The target is prephenate dehydrogenase from Pseudomonadota, possibly a single domain of it.

Target sequence: MHDSVIDRLNDTLKELYHQAIDADKKLAALRAKGQAKFSAVLREDSDFITHADHFMPYVAELAEELELLSSSSEAEYQALLTRMVHKIQLLATTLGQFMRLD

Starting nanobody, numbered sequentially along the chain: EVQLVESGGGLVQPGGSLRLSCTTSTSLSLIFRSGWYRQAPGKQRELVASIRLSGITDYADSMKGRFTISRDNARNTVFLEMNNLTTEDTAVYYCNALLFDDSGRLHDYWGQGTQVTVSS

Here is the predicted structure of the unmutated complex.
């Protein structure tokens, strides 16, 4: 049961990883033109510990949580999974909105 | 395929210092977490230090203050500076990296290891 969930999370994270590569290239190009000034790509009140000016560090946080999820107790598993899903949805939405600019 | 190559191990006297290096075949900007583990004969592999993509570091309690993990993104290299070594630090030291493999699975990669021997 958990193996199927872990596999689906891995596939989702792989998609976010590729999106973050593209988004970070776009960010770098915008910054080279002086057209992006924000110090963090997600709000400070997100569930992420990471506060970074590009997307890949947020993907890295989720990757470590996926690793922890596979070794967690049943009680810790549900809490971590719920939080991960929420963070994934936020990151995916933010990436999508950012890549649609222009 | 990702390759990790350790160097800098060797024989050192107690109280001495060594700097281990781990050169990666991929950009450190794509590695979610890098780290150093060690394994002494007859013991389990244990974490020594790790550094996340964000720059956050973690150390095993017995290594705090003596060991420092760092990285050079331009050189694709992760370092472990080890100071005030004792015979209990004798072990094979392994570089570790967490990233996606070629099939798209999250995977821990390991180097071949480098021997550190602390002997009076």
């Amino acid at each position: 049961m958990h193996d199927s969930v872990i596999d689906r999370l891995n596939d989702t994270l792989k998609e976010l990883y590729h999106q973050a590569i593209d988004a970070d290239k776009k960010l770098a190009a915008l910054r080279a033109k002086g057209q992006a000034k924000f110090s963090a790509v997600l709000r400070e009140d997100s569930d992420f510990i990471t506060h970074a000016d590009h997307f890949m560090p947020y993907v890295a946080e989720l990757a470590e949580e996926l690793e922890l999820l596979s070794s967690s107790s049943e009680a810790e598993y549900q809490a971590l999974l719920t939080r991960m899903v929420h963070k994934i949805q936020l990151l995916a939405t933010t990436l999508g909105q950012f890549m649609r600019l222009d | 395929e990702v390759q990790l190559v350790e160097s800098g191990g060797g024989l050192v006297q107690p109280g001495g210092s060594l700097r281990l290096s781990c050169t990666t075949s991929t950009s450190l900007s794509l590695i979610f977490r890098s780290g150093w583990y060690r394994q002494a004969p007859g013991k389990q592999r244990e974490l020594v230090a790790s550094i996340r993509l964000s720059g956050i570091t973690d150390y095993a309690d017995s290594m705090k203050g003596r060991f420092t993990i760092s990285r050079d993104n331009a050189r694709n290299t992760v370092f472990l500076e080890m100071n005030n070594l004792t015979t209990e630090d004798t072990a094979v030291y392994y570089c570790n990296a967490l990233l996606f493999d070629d099939s798209g699975r999250l995977h821990d990669y390991w180097g071949q290891g480098t021997q550190v021997t602390v002997s009076s």

All structures and effects described here are computed predictions, and none has been checked by experiment.

## Mutant 1

We begin with Leu30Phe/Leu98Asp. Binder Leu30, in CDR1, grazes target Tyr17, while Leu98, in CDR3, rests against target Glu64 and Glu67. The predicted hold on the target is much looser than that of the starting design, our current lead.

No reliable binding pose emerges. An aspartate facing glutamates plausibly brings charge repulsion, although the bulkier Phe30 may also contribute.

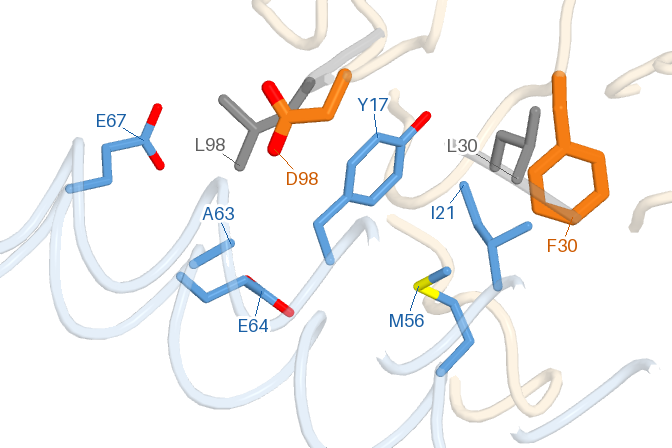
Leu98Asp/Leu30Phe overlaid on the lead's pose near target Tyr17, Glu64 and Glu67, with old side chains gray, new ones orange and target residues blue. Dashes in these pictures mark polar contacts in a single prediction; the discussion ignores those that don't recur across predictions.

## Mutant 2

In Phe32Arg/Leu106Ile, binder Phe32 (CDR1) starts out against target Tyr17, Val59, Ala60 and Ala63. Binder Leu106 (CDR3) contacts target Ala63 and Leu66, and its backbone hydrogen-bonds to Asn10. My read of the prediction is a large loss in affinity.

The complex cannot be placed with confidence. Arginine would bring charge into a largely nonpolar patch, and isoleucine branches nearer the backbone than leucine, so either could spoil the fit.

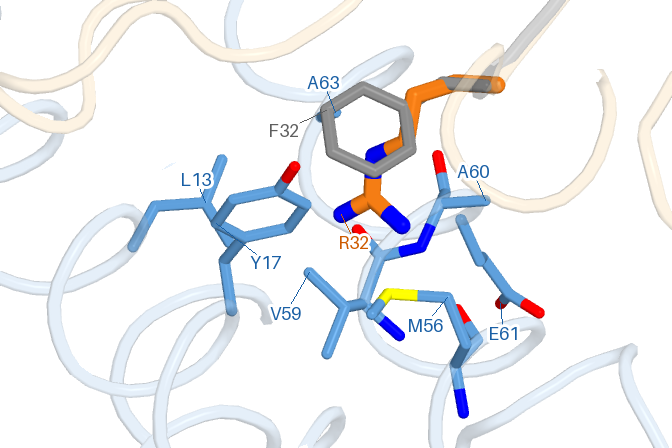
Phe32Arg overlaid on the lead's pose, with target Tyr17, Val59, Ala60 and Ala63.

## Mutant 3

Next is Leu53Ile/Arg105His. Binder Leu53 (CDR2) lies on target Met56, Pro57 and Ala60, and binder Arg105 (CDR3) leans on target Asn10 and forms a salt bridge with Asp7. Binding is predicted to be essentially unchanged, so the current lead stays.

Ile53 keeps Met56 and Pro57 but lets go of Ala60, and His105 only brushes Asn10. The salt bridge to Asp7 appears dispensable.

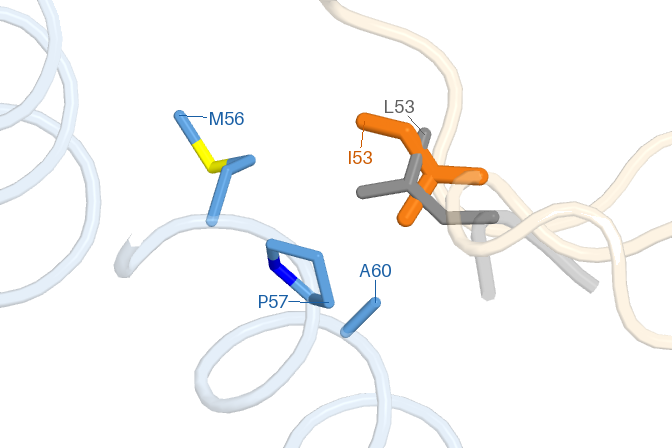
Leu53Ile beside target Met56, Pro57 and Ala60.

## Mutant 4

Phe32Glu/Arg105Ser replaces the binder's ring on the target's Tyr17 patch and its arginine paired with target Asp7. The modelled grip is far weaker.

There is no dependable pose. Since position 105 has already tolerated losing its salt bridge, I suspect the cost of burying Glu32 among nonpolar groups, though serine is not tested alone.

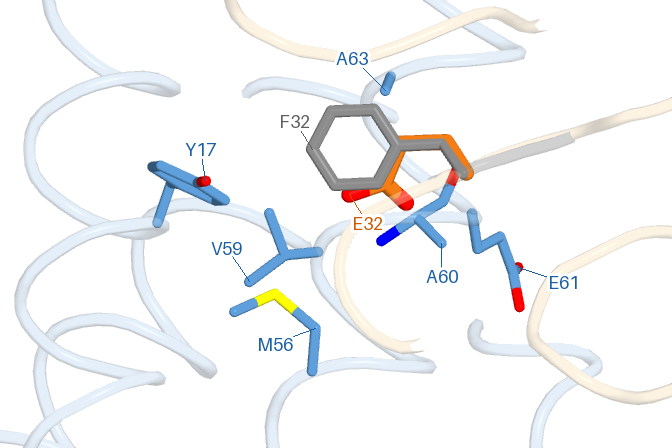
Phe32Glu overlaid on the lead's pose, with target Tyr17, Val59, Ala60 and Ala63.

## Mutant 5

Leu30Met/Leu98Arg revisits the binder leucines beside target Tyr17 and the Glu64/Glu67 pair, respectively. Expected affinity falls steeply.

Arginine looks like a natural partner for glutamates, yet no convincing complex forms. Both charges have now accompanied a loss at position 98, so size and shape may matter more there, with the caveat that position 30 changes each time.

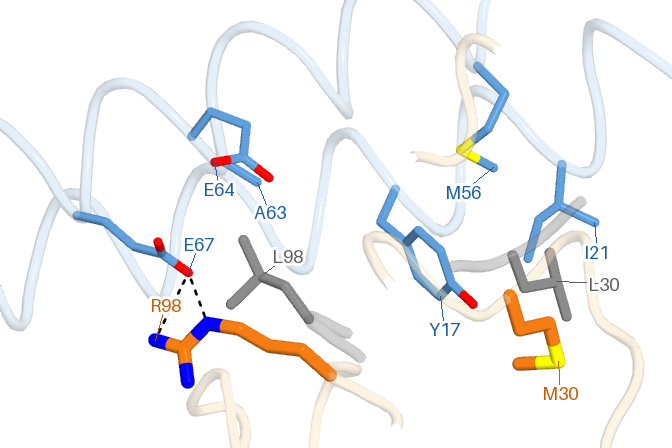
Leu98Arg/Leu30Met near target Tyr17, Ile21, Glu64 and Glu67.

## Mutant 6

Now take Leu53Asp/Phe100Thr. Binder Leu53 covers target Met56, Pro57 and Ala60, and binder Phe100 (CDR3) lies along target Leu13, Lys14 and Tyr17. The computed call is greatly weakened binding relative to the current lead.

The binding geometry becomes uncertain. Both swaps trade a hydrophobic side chain for a more polar one, probably giving up buried surface in separate loops.

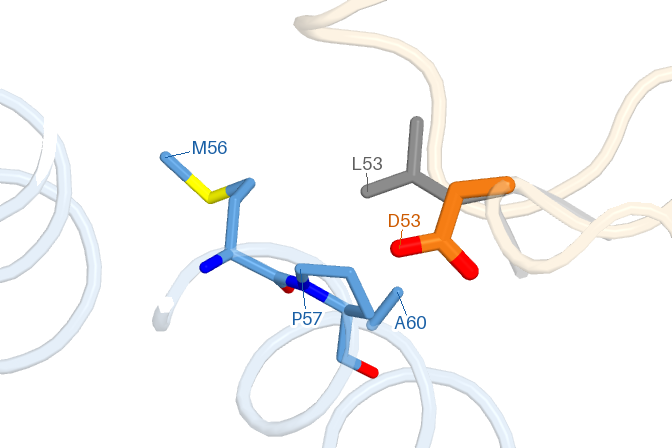
Leu53Asp overlaid on the lead's pose, with target Met56, Pro57 and Ala60.

## Mutant 7

Leu30Arg/Leu98Ile changes the binder's light contact with target Tyr17 and its packing against target Glu64 and Glu67. The predicted hold is much looser.

No trustworthy pose is available to explain why. Isoleucine preserves the hydrophobic character of position 98, so either its shape is unsuitable or the long, charged Arg30 is poorly accommodated.

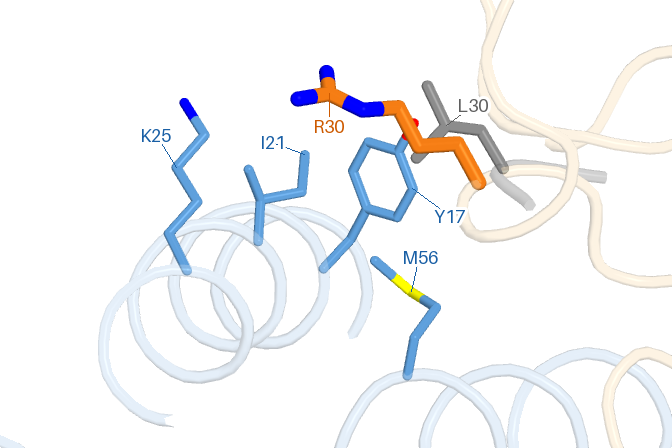
Leu30Arg near target Tyr17, Ile21, Lys25 and Met56.

## Mutant 8

Phe32Lys/Phe100His swaps both binder phenylalanines that touch target Tyr17, the first also reaching Val59, Ala60 and Ala63, the second Leu13 and Lys14. I read the prediction as a major drop in affinity.

The model finds no settled arrangement. Lysine is charged, and histidine is smaller and more polar than phenylalanine, so the hydrophobic cover around Tyr17 probably suffers.

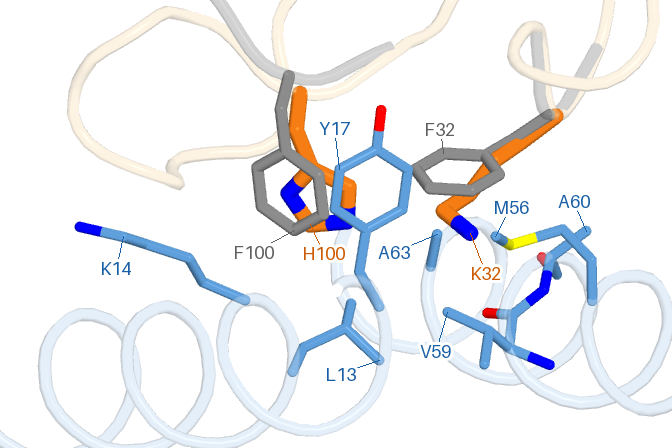
Phe32Lys/Phe100His overlaid on the lead's pose, with target Leu13, Lys14, Tyr17, Val59 and Ala63.

## Mutant 9

Arg52Leu/Asp58Lys alters CDR2. Binder Arg52 presses against target Glu64 and forms a salt bridge with it, while binder Asp58 has no lasting target contact. Predicted binding improves, and this becomes the current lead, carrying both swaps forward.

Leu52 keeps the packing on Glu64, and Lys58 takes over the salt bridge. Binder Ile56 gains contact with target Ile49, while binder Leu98 leaves Glu64. Removing a negative charge near an acidic surface and sharing Arg52's jobs between two residues may explain the gain, which belongs to the pair.

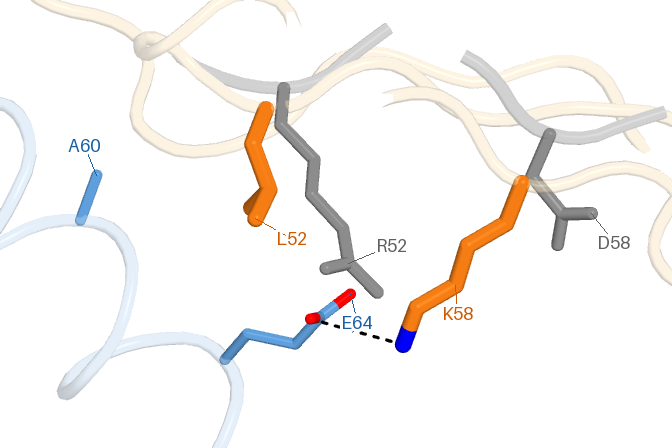
Arg52Leu/Asp58Lys beside target Ala60 and Glu64.

## Mutant 10

With Leu30Asp/Phe100Ala we change the binder leucine skimming target Tyr17 and the ring spanning target Leu13, Lys14 and Tyr17. The modelled hold is far looser than the current lead's.

No credible pose results. Alanine leaves only a methyl group where the ring sat, a likely cause, though Asp30 could add a penalty of its own.

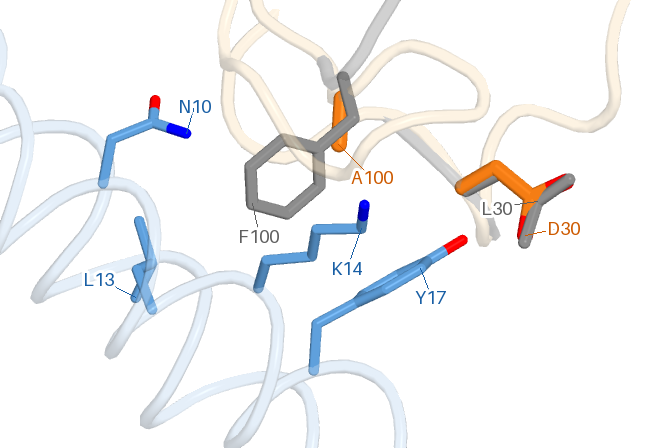
Phe100Ala/Leu30Asp overlaid on the lead's pose, with target Leu13, Lys14 and Tyr17.

## Mutant 11

Consider Leu30Ile/Asp101Ser. Binder Leu30 makes only glancing contact with target Tyr17, and binder Asp101 (CDR3) has no consistent partner. There is probably no real difference in predicted affinity, and neither swap is kept.

Ile30 settles more fully onto Tyr17, Ser101 remains unengaged, and binder Ile56 loses target Ile49. These small shifts may cancel, or simply matter little.

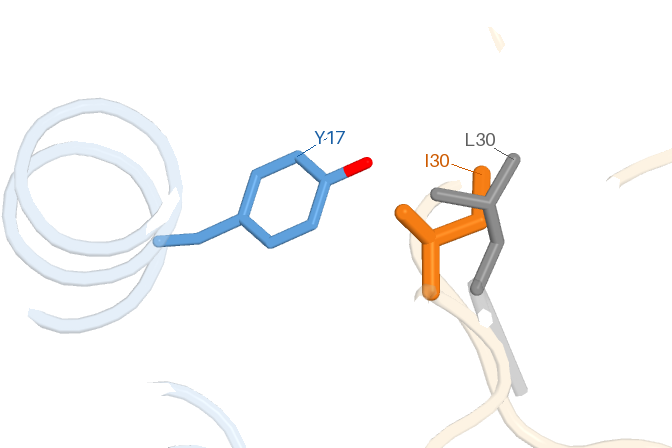
Leu30Ile beside target Tyr17.

## Mutant 12

In Arg33Tyr/Arg105Ser, both original binder residues form salt bridges: Arg33 (CDR1) with target Glu64 and Glu67, and Arg105 with target Asp7. Computed binding is sharply weakened.

The nanobody has no well-defined placement. Tyrosine cannot balance the glutamates' charge, which makes position 33 the likelier culprit. However, both mutants containing Ser105 fare badly, so we cannot clear it.

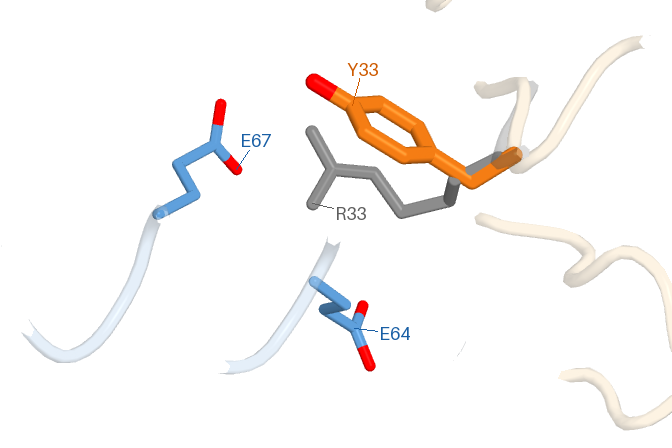
Arg33Tyr overlaid on the lead's pose, with target Glu64 and Glu67.

## Mutant 13

Phe32Leu/Ser103Tyr replaces the binder ring on target Tyr17, Val59, Ala60 and Ala63, plus a CDR3 serine that just reaches target Lys14. The expected hold is much looser.

Leu32 contacts Tyr17, Met56, Val59 and Ala60 but misses Ala63, and Tyr103 finds no stable partner. Binder Leu30 gains target Ile21 and a backbone hydrogen bond to Tyr17, and binder Ser54 gains target Thr50. Meanwhile, binder Leu53, Leu98 and Leu106 lose target Ala60, Ala63 and Leu66, respectively. The smaller side chain may let the nanobody shift, with the new contacts failing to compensate.

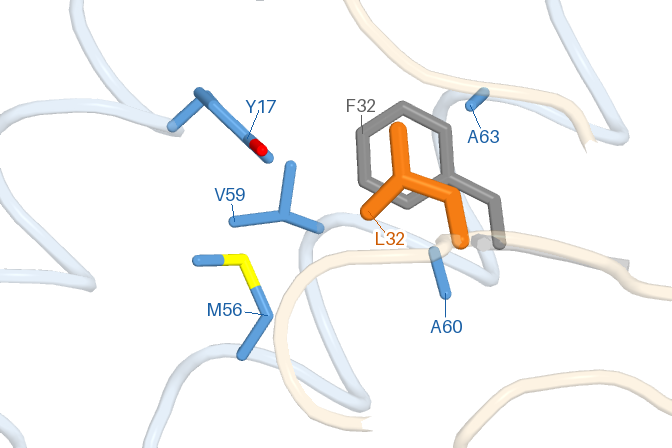
Phe32Leu among target Tyr17, Met56, Val59, Ala60 and Ala63.

## Mutant 14

Next comes Leu52Asn/Leu106Lys. Binder Leu52 rests on target Glu64, and binder Leu106 sits against target Ala63 and Leu66, its backbone bonded to Asn10. My reading is a large predicted loss of affinity.

The pose is unresolved. Lysine could still make the backbone bond, so its charge on a nonpolar patch is a more plausible problem. The shorter Asn52 may also pack less well.

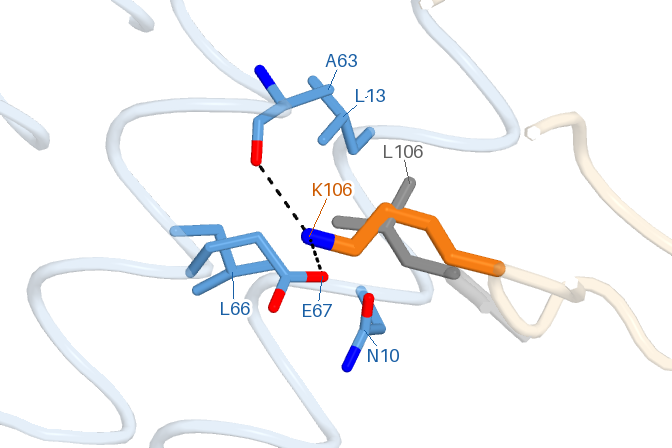
Leu106Lys near target Asn10, Ala63, Leu66 and Glu67.

## Mutant 15

Ile56Leu/Phe100Leu changes binder Ile56 (CDR2), which touches target Ile49, and binder Phe100, on target Leu13, Lys14 and Tyr17. The predicted verdict is much weaker binding.

Leu56 hardly reaches Ile49, and Leu100 keeps Lys14 and Tyr17 but loses Leu13. Binder Lys58 also loses its salt bridge to target Glu64, and binder Leu98 its contact with target Ala63. Both swaps stay hydrophobic, which suggests that shape and reach matter too.

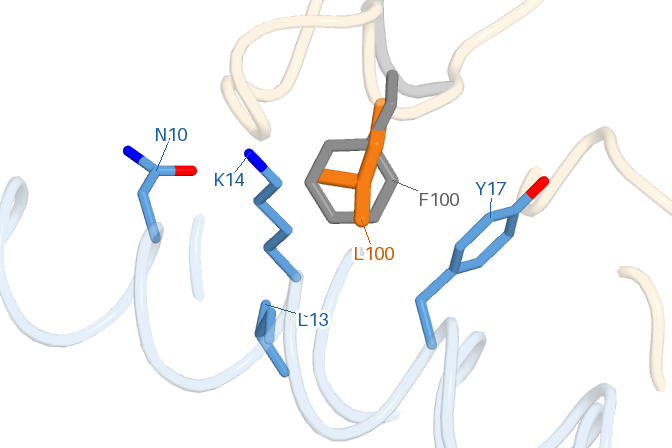
Phe100Leu beside target Asn10, Leu13, Lys14 and Tyr17.

## Mutant 16

In Ser54Gly/Leu99Gln, binder Ser54 (CDR2) starts out brushing target Thr50 and Pro57, while binder Leu99 (CDR3) makes no persistent contact. The modelled hold is tighter, so both swaps pass into the new current lead.

Gln99 hydrogen-bonds to target Tyr17, Gly54 only skims Pro57, and binder Leu53 loses target Ala60. An amide suits tyrosine's polar hydroxyl, making the new bond an attractive explanation, but glycine's backbone freedom could also help.

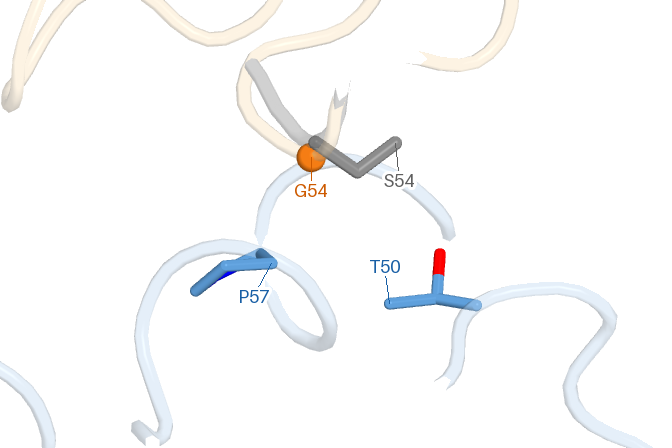
Ser54Gly beside target Thr50 and Pro57.

## Mutant 17

Arg105Lys/Leu106Glu changes neighbouring binder residues: Arg105 engages target Asp7 and Asn10, and Leu106 engages Asn10, Ala63 and Leu66. Affinity is expected to drop substantially from the current lead.

No clear pose survives. Lysine preserves the charge at 105, whereas Glu106 would put an acid on nonpolar surface near target Glu67, so I suspect the latter.

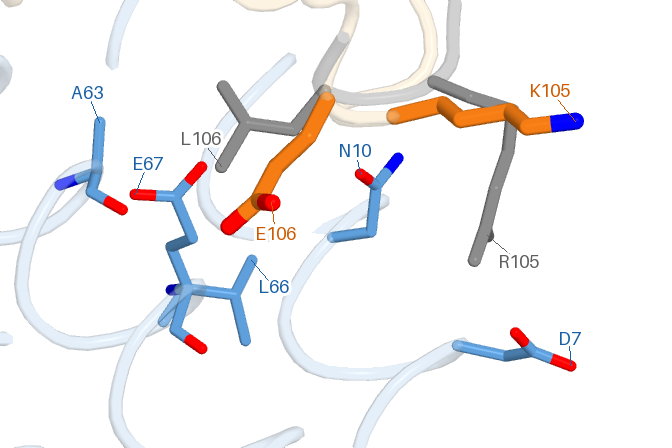
Leu106Glu/Arg105Lys overlaid on the lead's pose, with target Asp7, Asn10, Ala63, Leu66 and Glu67.

## Mutant 18

Take Leu30Asp/Phe32Ile. In the current lead, binder Leu30 rests on target Ile21, and binder Phe32 on target Tyr17, Val59, Ala60 and Ala63. Computed binding is greatly weakened.

Asp30 gives up Ile21 and merely grazes Tyr17, while Ile32 retains only Tyr17 and Ala60. Binder Leu52 gains target Ala60, but binder Leu98 loses target Ala63 and binder Leu106 loses target Leu66. Those last losses also accompany Leu32, hinting that the phenylalanine helps seat CDR3.

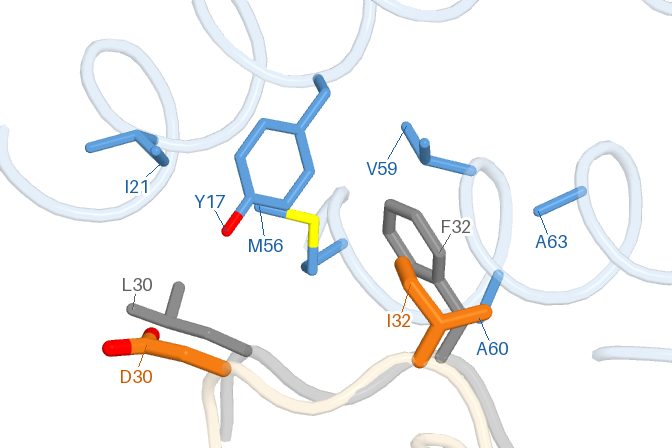
Phe32Ile/Leu30Asp among target Tyr17, Ile21, Val59, Ala60 and Ala63.

## The resulting design

The best design overall is mutant 16, carrying Arg52Leu/Ser54Gly/Asp58Lys/Leu99Gln. It has a confidently modelled interface and is predicted to bind far better than the start.

Final sequence: EVQLVESGGGLVQPGGSLRLSCTTSTSLSLIFRSGWYRQAPGKQRELVASILLGGITKYADSMKGRFTISRDNARNTVFLEMNNLTTEDTAVYYCNALQFDDSGRLHDYWGQGTQVTVSS

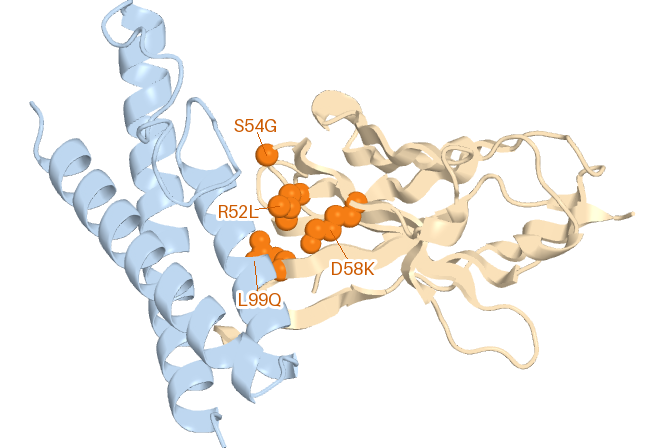
The whole final complex, with the target pale blue, the binder pale orange and side chains differing from the start as orange spheres.

## What this target wants

Because swaps come in pairs, these preferences are inferences. The predictions favor a hydrophobic core against the target's helices: binder Phe32 on Tyr17, Val59, Ala60 and Ala63, Phe100 on Leu13, Lys14 and Tyr17, and Leu106 on Ala63 and Leu66, supported by Leu98 on Ala63. At the edges, leucine or isoleucine suits binder positions 30 and 53, and Ile56 meets target Ile49.

Around that core, they favor well-placed polar partners. Binder Arg33 pairs with target Glu64 and Glu67, Lys58 pairs with Glu64 while Leu52 packs against it, and Gln99, introduced with Gly54, bonds to Tyr17. The backbones of binder Gly104 and Leu106 hold target Asn10, whereas the salt bridge from binder Arg105 to target Asp7 seems optional.

The predictions argue against shrinking either phenylalanine, removing Arg33's charge, or putting charge at binder positions 32, 98 and 106. Even conservative hydrophobic swaps in the core accompany large predicted losses, so preserve its shape and look for gains at nearby positions that are not yet engaged.